A small helical binder must offset the cost of stripping water from a protein surface, and this is a delicate task where charged and nonpolar side chains lie close together. The target here, a helix-turn-helix domain-containing protein from Longimicrobium sp., presented such a mixture to a 63-residue minibinder. All structures, and all judgments of whether binding rose, fell or held steady, were computed rather than measured.

Target sequence: MMDGDMTWDEYMARRLQEPGYAAAHAVGRPFSNLTLNVWSLRETKGVTQEQLAEAAKTTRRRIASIERDEVNPTLLTISRIAFALGVTASDLLAEPDKAVIASARAVVEARIATWSVRRRGARGLLDEAEKQSKAPAARRRRAAA

Starting binder: SDEEEYFKAAVLVLMREDPEFARRIRQFYEEMKDVDNDDEEDKEFLAILKIVVDRVKREDFGQ

Modelled complex:
Amino acid sequence: MMDGDMTWDEYMARRLQEPGYAAAHAVGRPFSNLTLNVWSLRETKGVTQEQLAEAAKTTRRRIASIERDEVNPTLLTISRIAFALGVTASDLLAEPDKAVIASARAVVEARIATWSVRRRGARGLLDEAEKQSKAPAARRRRAAA
Amino acid sequence: SDEEEYFKAAVLVLMREDPEFARRIRQFYEEMKDVDNDDEEDKEFLAILKIVVDRVKREDFGQ
């Protein structure tokens, strides 16, 4: 039964009508896309942040900041990263692959569920359930390394 | 670590694109932030969540 709370669709429709919200949301989206795309492509190619930084003529710290969405990188920096990753700047700013998003959600939700149960004193039970959950492809690759 | 950076990026994207997920994460963080915890992995997890939750709060208010 619905508890009477506003649905997310209703919430978002209301938020998008507020002055300035739609613009702020739209402006922020490319930065979120960049963050996840740089991380995802770097992991798929099996390179470290330091290796990518070297190829893109920047610093490891800057790559890390981009992957944390903590910086407003210049177009030049974005272009160099794209070139180093074998894609275009447009590709880096595009909506991330839906499969990458789904994997990310699964990882986040599994981590929260494990943490919540551990806090309630059910130690050990979640360790076995976590072993059965799917890992992101990046996590499987890192685990093999 | 790279896994921490992926987690931050993923949570940020999901909170911006899925308001129900954002509400769940905020509620989870608020419920757990005051729990005393000696586990370093749990401390790190909460610290990461705090960064992302605080970033999204600022963006939701247009500032």
């Amino acid at each position: 039964m619905m508890d009477g709370d506003m649905t997310w669709d209703e919430y978002m429709a209301r938020r998008l009508q507020e002055p300035g919200y739609a613009a702020a949301h739209a402006v922020g989206r490319p930065f979120s896309n960049l963050t996840l795309n740089v991380w995802s492509l770097r992991e798929t190619k099996g390179v470290t942040q330091e290796q990518l930084a070297e190829a893109a003529k920047t610093t490891r710290r800057r790559i890390a900041s981009i992957e944390r969405d903590e910086v407003n990188p210049t177009l030049l920096t974005i272009s160099r990263i794209a070139f180093a990753l074998g894609v275009t700047a447009s590709d880096l700013l595009a909506e991330p692959d839906k499969a990458v998003i789904a994997s990310a959600r699964a990882v986040v939700e599994a981590r929260i569920a494990t943490w919540s149960v551990r806090r309630r004193g059910a130690r050990g039970l979640l360790d076995e359930a976590e072993k059965q959950s799917k890992a992101p492809a990046a996590r499987r690759r890192r685990a093999a390394a | 670590s790279d896994e921490e950076e992926y987690f931050k990026a993923a949570v940020l994207v999901l909170m911006r694109e899925d308001p129900e997920f954002a509400r769940r994460i905020r509620q989870f963080y608020e419920e757990m932030k005051d729990v005393d915890n000696d586990d370093e992995e749990d401390k790190e997890f909460l610290a990461i969540l705090k960064i992302v939750v605080d970033r999204v709060k600022r963006e939701d208010f247009g500032q």

The starting binder had no reliably modelled position on the target, and it served initially as the best design so far.

## Alanine 9

With A9L, the binder was predicted to grip the target worse than the starting design. The replacement added nonpolar bulk to helix 1, but neither version docked convincingly, so no contact explained the decline. It was discarded.

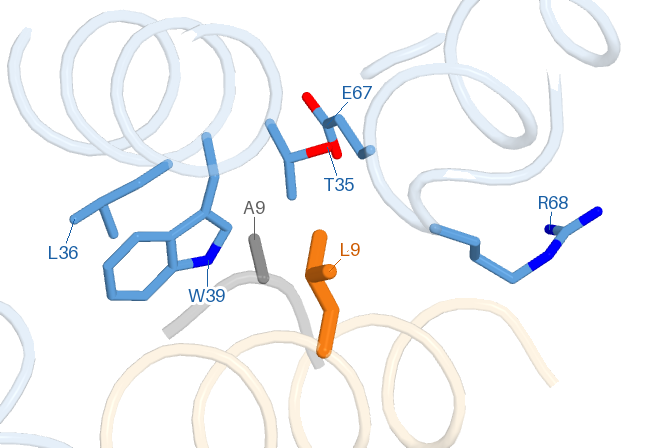
A9L near target Leu36, Trp39 and Arg68, with the old side chain gray, the new one orange and target residues blue. In every panel, a dashed line is a polar contact in that particular model; only those that persist from model to model count as bonds in the text.

## Aspartate 39

D39Q seemed not to matter for predicted binding. Removing this negative charge from a binder loop left the placement unresolved, and Asp39 was retained.

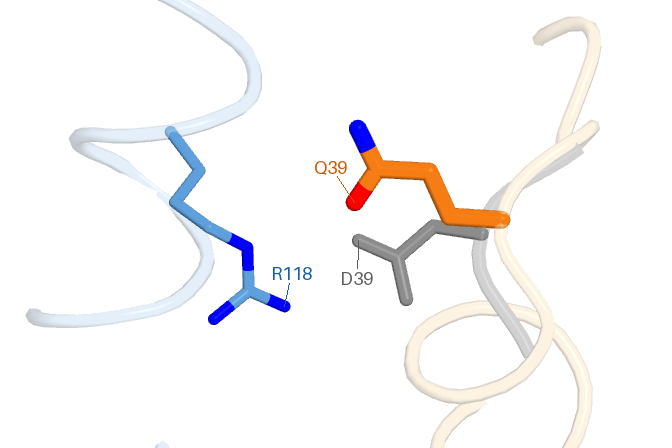
D39Q near target Arg118, with the old binder overlaid on the new placement.

## Glutamate 5

E5D was classed as neutral for predicted affinity. The shorter acid in helix 1 lay against target Arg68 and formed a salt bridge with it, where Glu5 had lacked any dependable placement. The pairing brought no evident gain and was not kept.

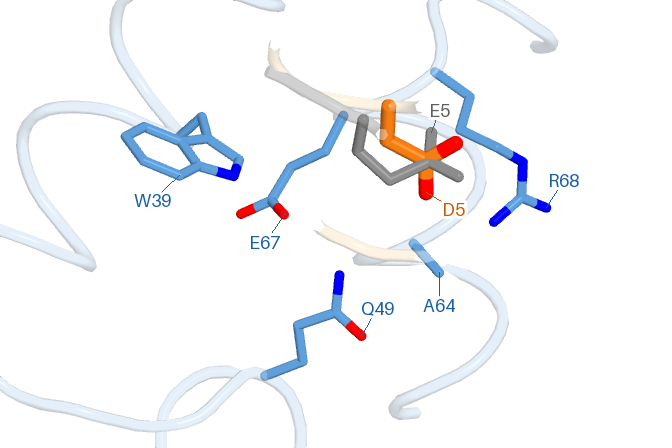
E5D near target Trp39, Glu67 and Arg68.

## Positions 12, 14 and 32

L12Q+L14Y+M32Y was a setback for modelled binding. All three replacements put polar groups at nonpolar positions in helices 1 and 2. With no settled complex before or after, the loss could not be traced to any one, and all were dropped.

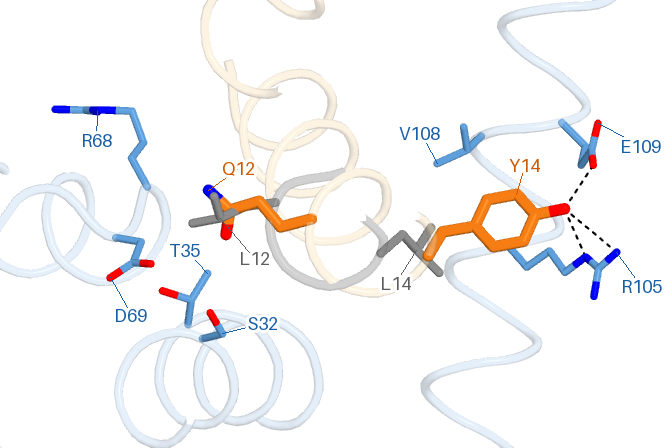
L12Q and L14Y near target Ser32, Asp69, Arg105 and Val108.

## Aspartate 2

Next to the best design so far, the D2S variant was expected to bind about equally well. A small neutral residue at the start of helix 1 left the docking just as uncertain, so the aspartate stayed.

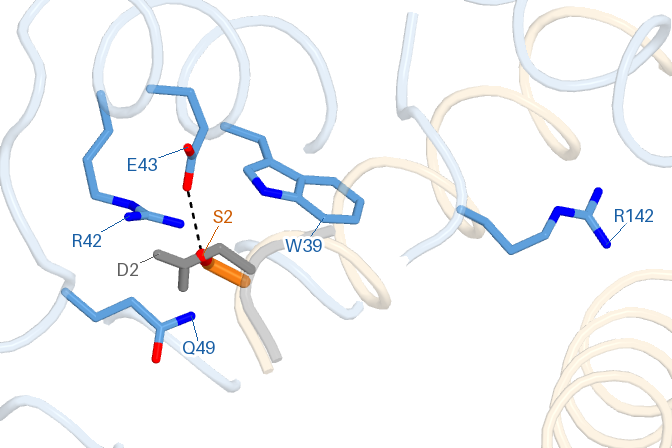
D2S near target Trp39, Arg42 and Glu43.

## Isoleucine 51

With I51D, the predicted grip was about the same. Putting a charge in place of a hydrocarbon in helix 3 was chemically drastic, but neither version had a defined interface against which to interpret it. It was not adopted.

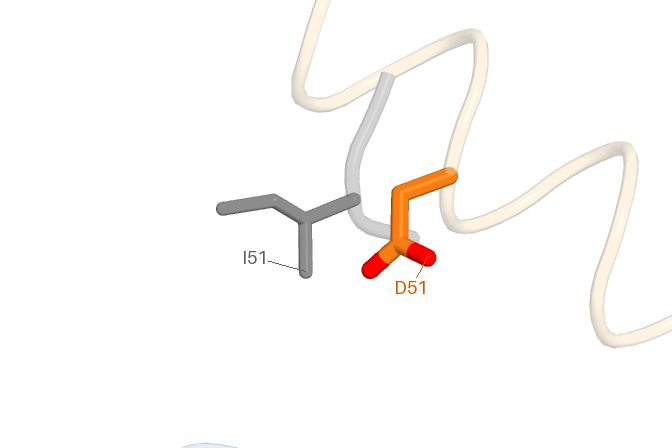
I51D, with no target residue near enough to be drawn.

## Positions 9, 21 and 37

A9R+F21I+N37Q seemed to hurt predicted binding and was rejected. It added a long cation to helix 1, removed an aromatic ring from helix 2 and lengthened a loop amide. The binder still found no reliable site, and the individual effects could not be separated.

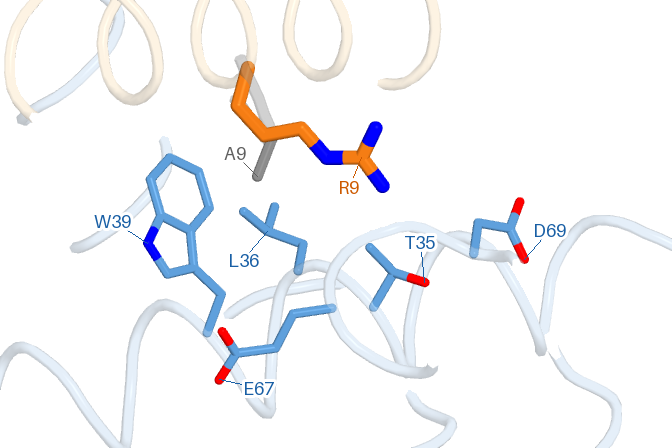
A9R near target Leu36, Trp39, Glu67 and Asp69.

## Glutamate 20

E20R was classed as reducing predicted affinity. It reversed a charge in helix 2, but no trustworthy contacts were available to explain the result. Glu20 remained.

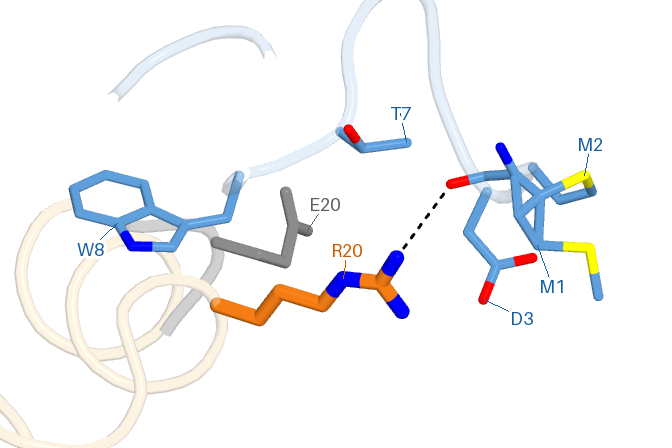
E20R near target Met1, Asp3 and Trp8.

## Leucine 46

L46V amounted to a neutral change in modelled binding. Trimming this nonpolar side chain in helix 3 did not settle the binder on the target, and leucine was kept.

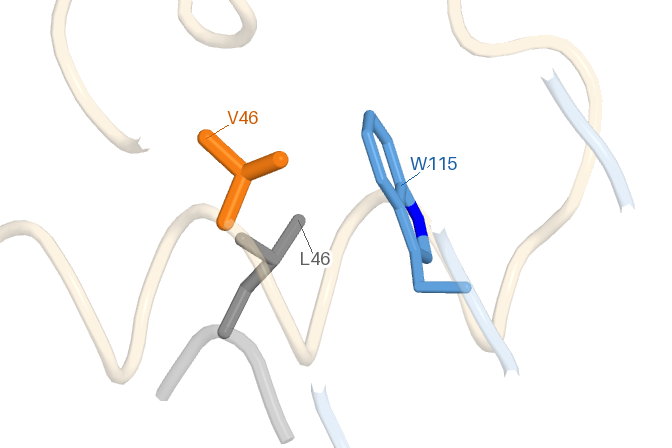
L46V near target Trp115.

## Positions 21, 23 and 25

The F21A+R23I+I25T variant was expected to bind worse than the best design so far. Shrinking two hydrophobic residues while removing a charge may have disturbed the packing of helix 2, although the docking stayed too uncertain to offer evidence. None was carried forward.

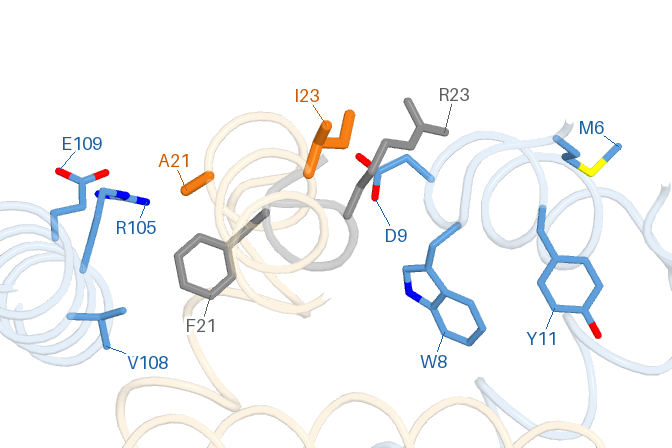
F21A and R23I near target Trp8, Tyr11, Arg105 and Val108.

## Tyrosine 6

With Y6E, the binder was predicted to hold the target less well. An acid in helix 1 could not offer the broad packing surface of a ring, a possible reason that neither unresolved complex could confirm. Tyr6 was retained.

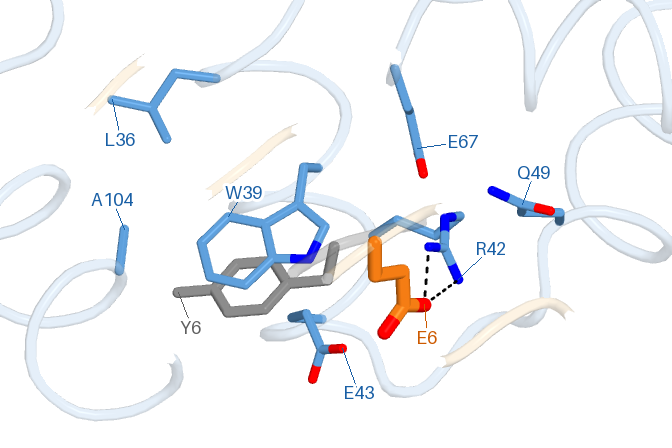
Y6E near target Leu36, Trp39, Glu43 and Ala104.

## Valine 13

V13K seemed to help predicted binding greatly. The binder had no dependable placement with valine at this helix 1 position, whereas Lys13 rested against target Ser32, Leu36, Pro96 and Ile101, hydrogen-bonded to Asn33 and formed a salt bridge with Glu95.

Lysine probably suited the site because its hydrocarbon stem could cover nonpolar surface while its ammonium group reached polar partners. Short, uncharged valine could not do both. This became the best design so far.

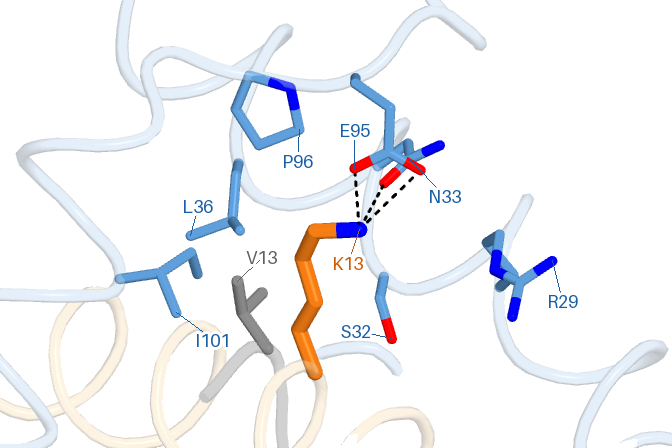
V13K among target Ser32, Asn33, Leu36, Glu95, Pro96 and Ile101.

## Positions 17, 21 and 37

E17D+F21K+N37F was classed as enhancing predicted affinity over the V13K design. In helix 1, Asp17 preserved the salt bridge that Glu17 had made with target Arg29, but no longer packed against it, and remained near the like charge of Glu95. In helix 2, Phe21 had leaned on target Val108, while Lys21 found no lasting partner. In the loop, Asn37 had only grazed target Trp115, whereas Phe37 lay against both Trp115 and Arg118.

The binder also shifted. Its Tyr6 left target Leu36 and Val100 for Ala104 and Val107, hydrogen-bonding to the Ala104 backbone, and its Asp2 moved away from the like charge of target Glu43. An aromatic ring pairs well with tryptophan and arginine, making Phe37 a plausible contributor, but no replacement was tested alone. All three were carried forward.

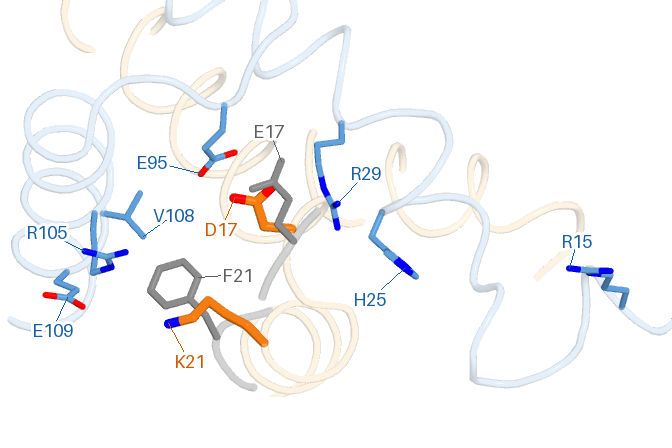
E17D and F21K near target Arg29, Glu95, Arg105 and Val108.

## Arginine 55

R55M was a neutral change for modelled binding. Arg55 in helix 3 had packed against target Asp69, formed a salt bridge with it and hydrogen-bonded to its backbone; methionine merely brushed it. Elsewhere, binder Glu5 approached the like charge of target Glu67, and binder Pro19 lost contact with His25. The arginine's interactions thus appeared dispensable, perhaps because they barely repaid the cost of displacing water. The replacement was not adopted.

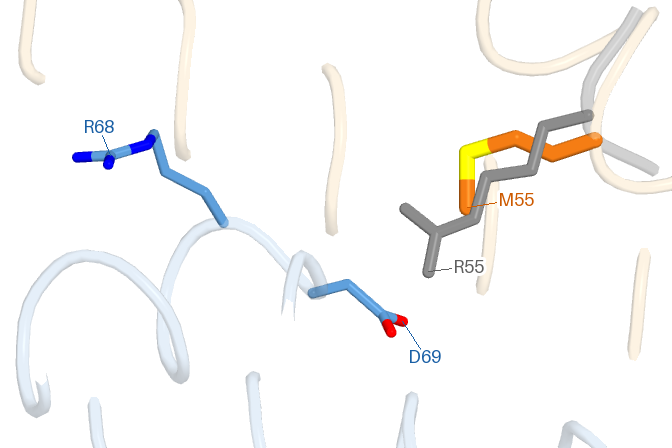
R55M near target Arg68 and Asp69.

## Arginine 16

Next to the best design so far, the R16E variant was expected to bind far worse. Arg16 in helix 1 had lain against target Gly28, hydrogen-bonded to Ser32 and formed a salt bridge with Asp69. With glutamate, the binder no longer docked reliably. The reversal probably turned attraction to Asp69 into repulsion while removing a long hydrogen-bond donor. Arg16 was kept.

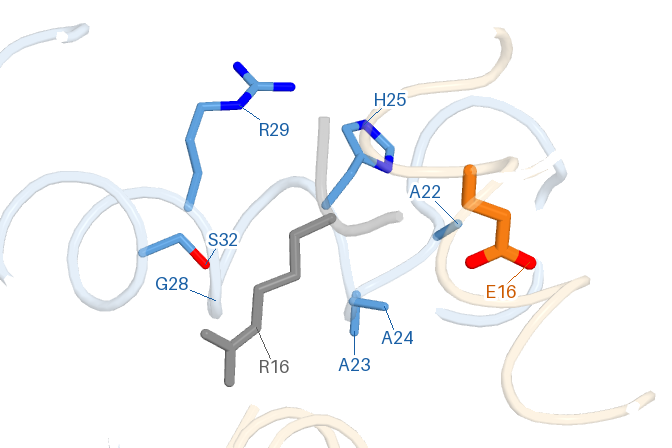
R16E near target His25, Gly28 and Ser32, with the variant overlaid on the earlier design's placement.

## Aspartate 60

With D60E, the binder was predicted to grip the target better. Asp60 in helix 3 had only skimmed target Ala23 and Ala24, while Glu60 packed against Tyr21 and His25 and hydrogen-bonded to His25. Since the charge was unchanged, the extra methylene probably supplied the reach needed to engage these rings. The replacement was kept.

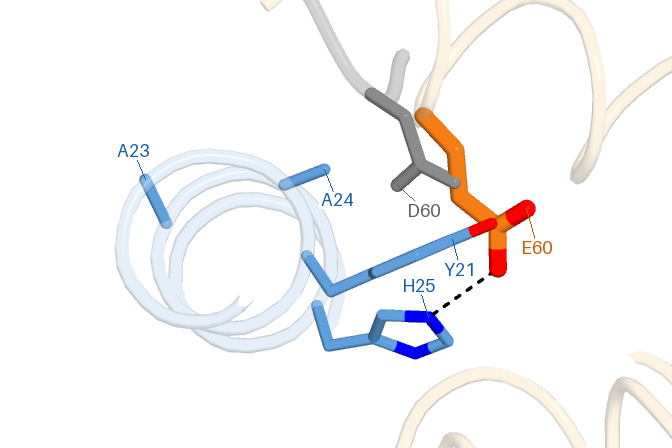
D60E near target Tyr21, Ala23, Ala24 and His25.

## What the predictions favor

The best design overall was V13K+E17D+F21K+N37F+D60E, with a confidently modelled interface and far better predicted binding than the start.

Final binder: SDEEEYFKAAVLKLMRDDPEKARRIRQFYEEMKDVDFDDEEDKEFLAILKIVVDRVKREEFGQ

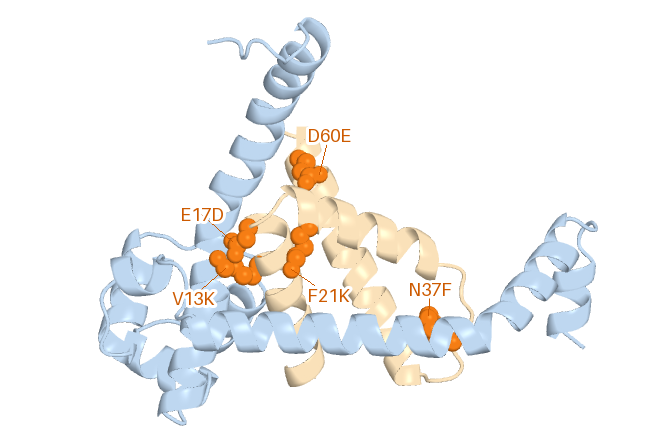
The final complex, with the target pale blue, the binder pale orange and side chains that differ from the start as orange spheres.

The predictions most clearly favored long, positive side chains in binder helix 1: Lys13 reaching across nonpolar surface to target Glu95, and Arg16 engaging Ser32 and Asp69. At position 60, glutamate was preferred to aspartate beside target Tyr21 and His25.

The modelled interface also relied on aromatic and aliphatic packing. Binder Tyr6, Phe7, Val11 and Leu14 covered the target helix from Ala104 to Trp115, while Phe28, Met32, Phe37, Phe45, Leu46 and Leu49 gathered around Trp115. Binder Asp39, Glu41 and Asp42 complemented the charges of target Arg111 and Arg118. These contacts suggested a nonpolar patch edged with acids, although none was tested singly in a confidently docked design.

Above all, the predictions argued against an acid at binder position 16 or a return to valine at 13. A9L, Y6E and E20R were also disfavored, though only in the poorly placed starting binder. Salt bridges alone were an unreliable guide, since gaining one at position 5 or losing one at position 55 left predicted binding about the same.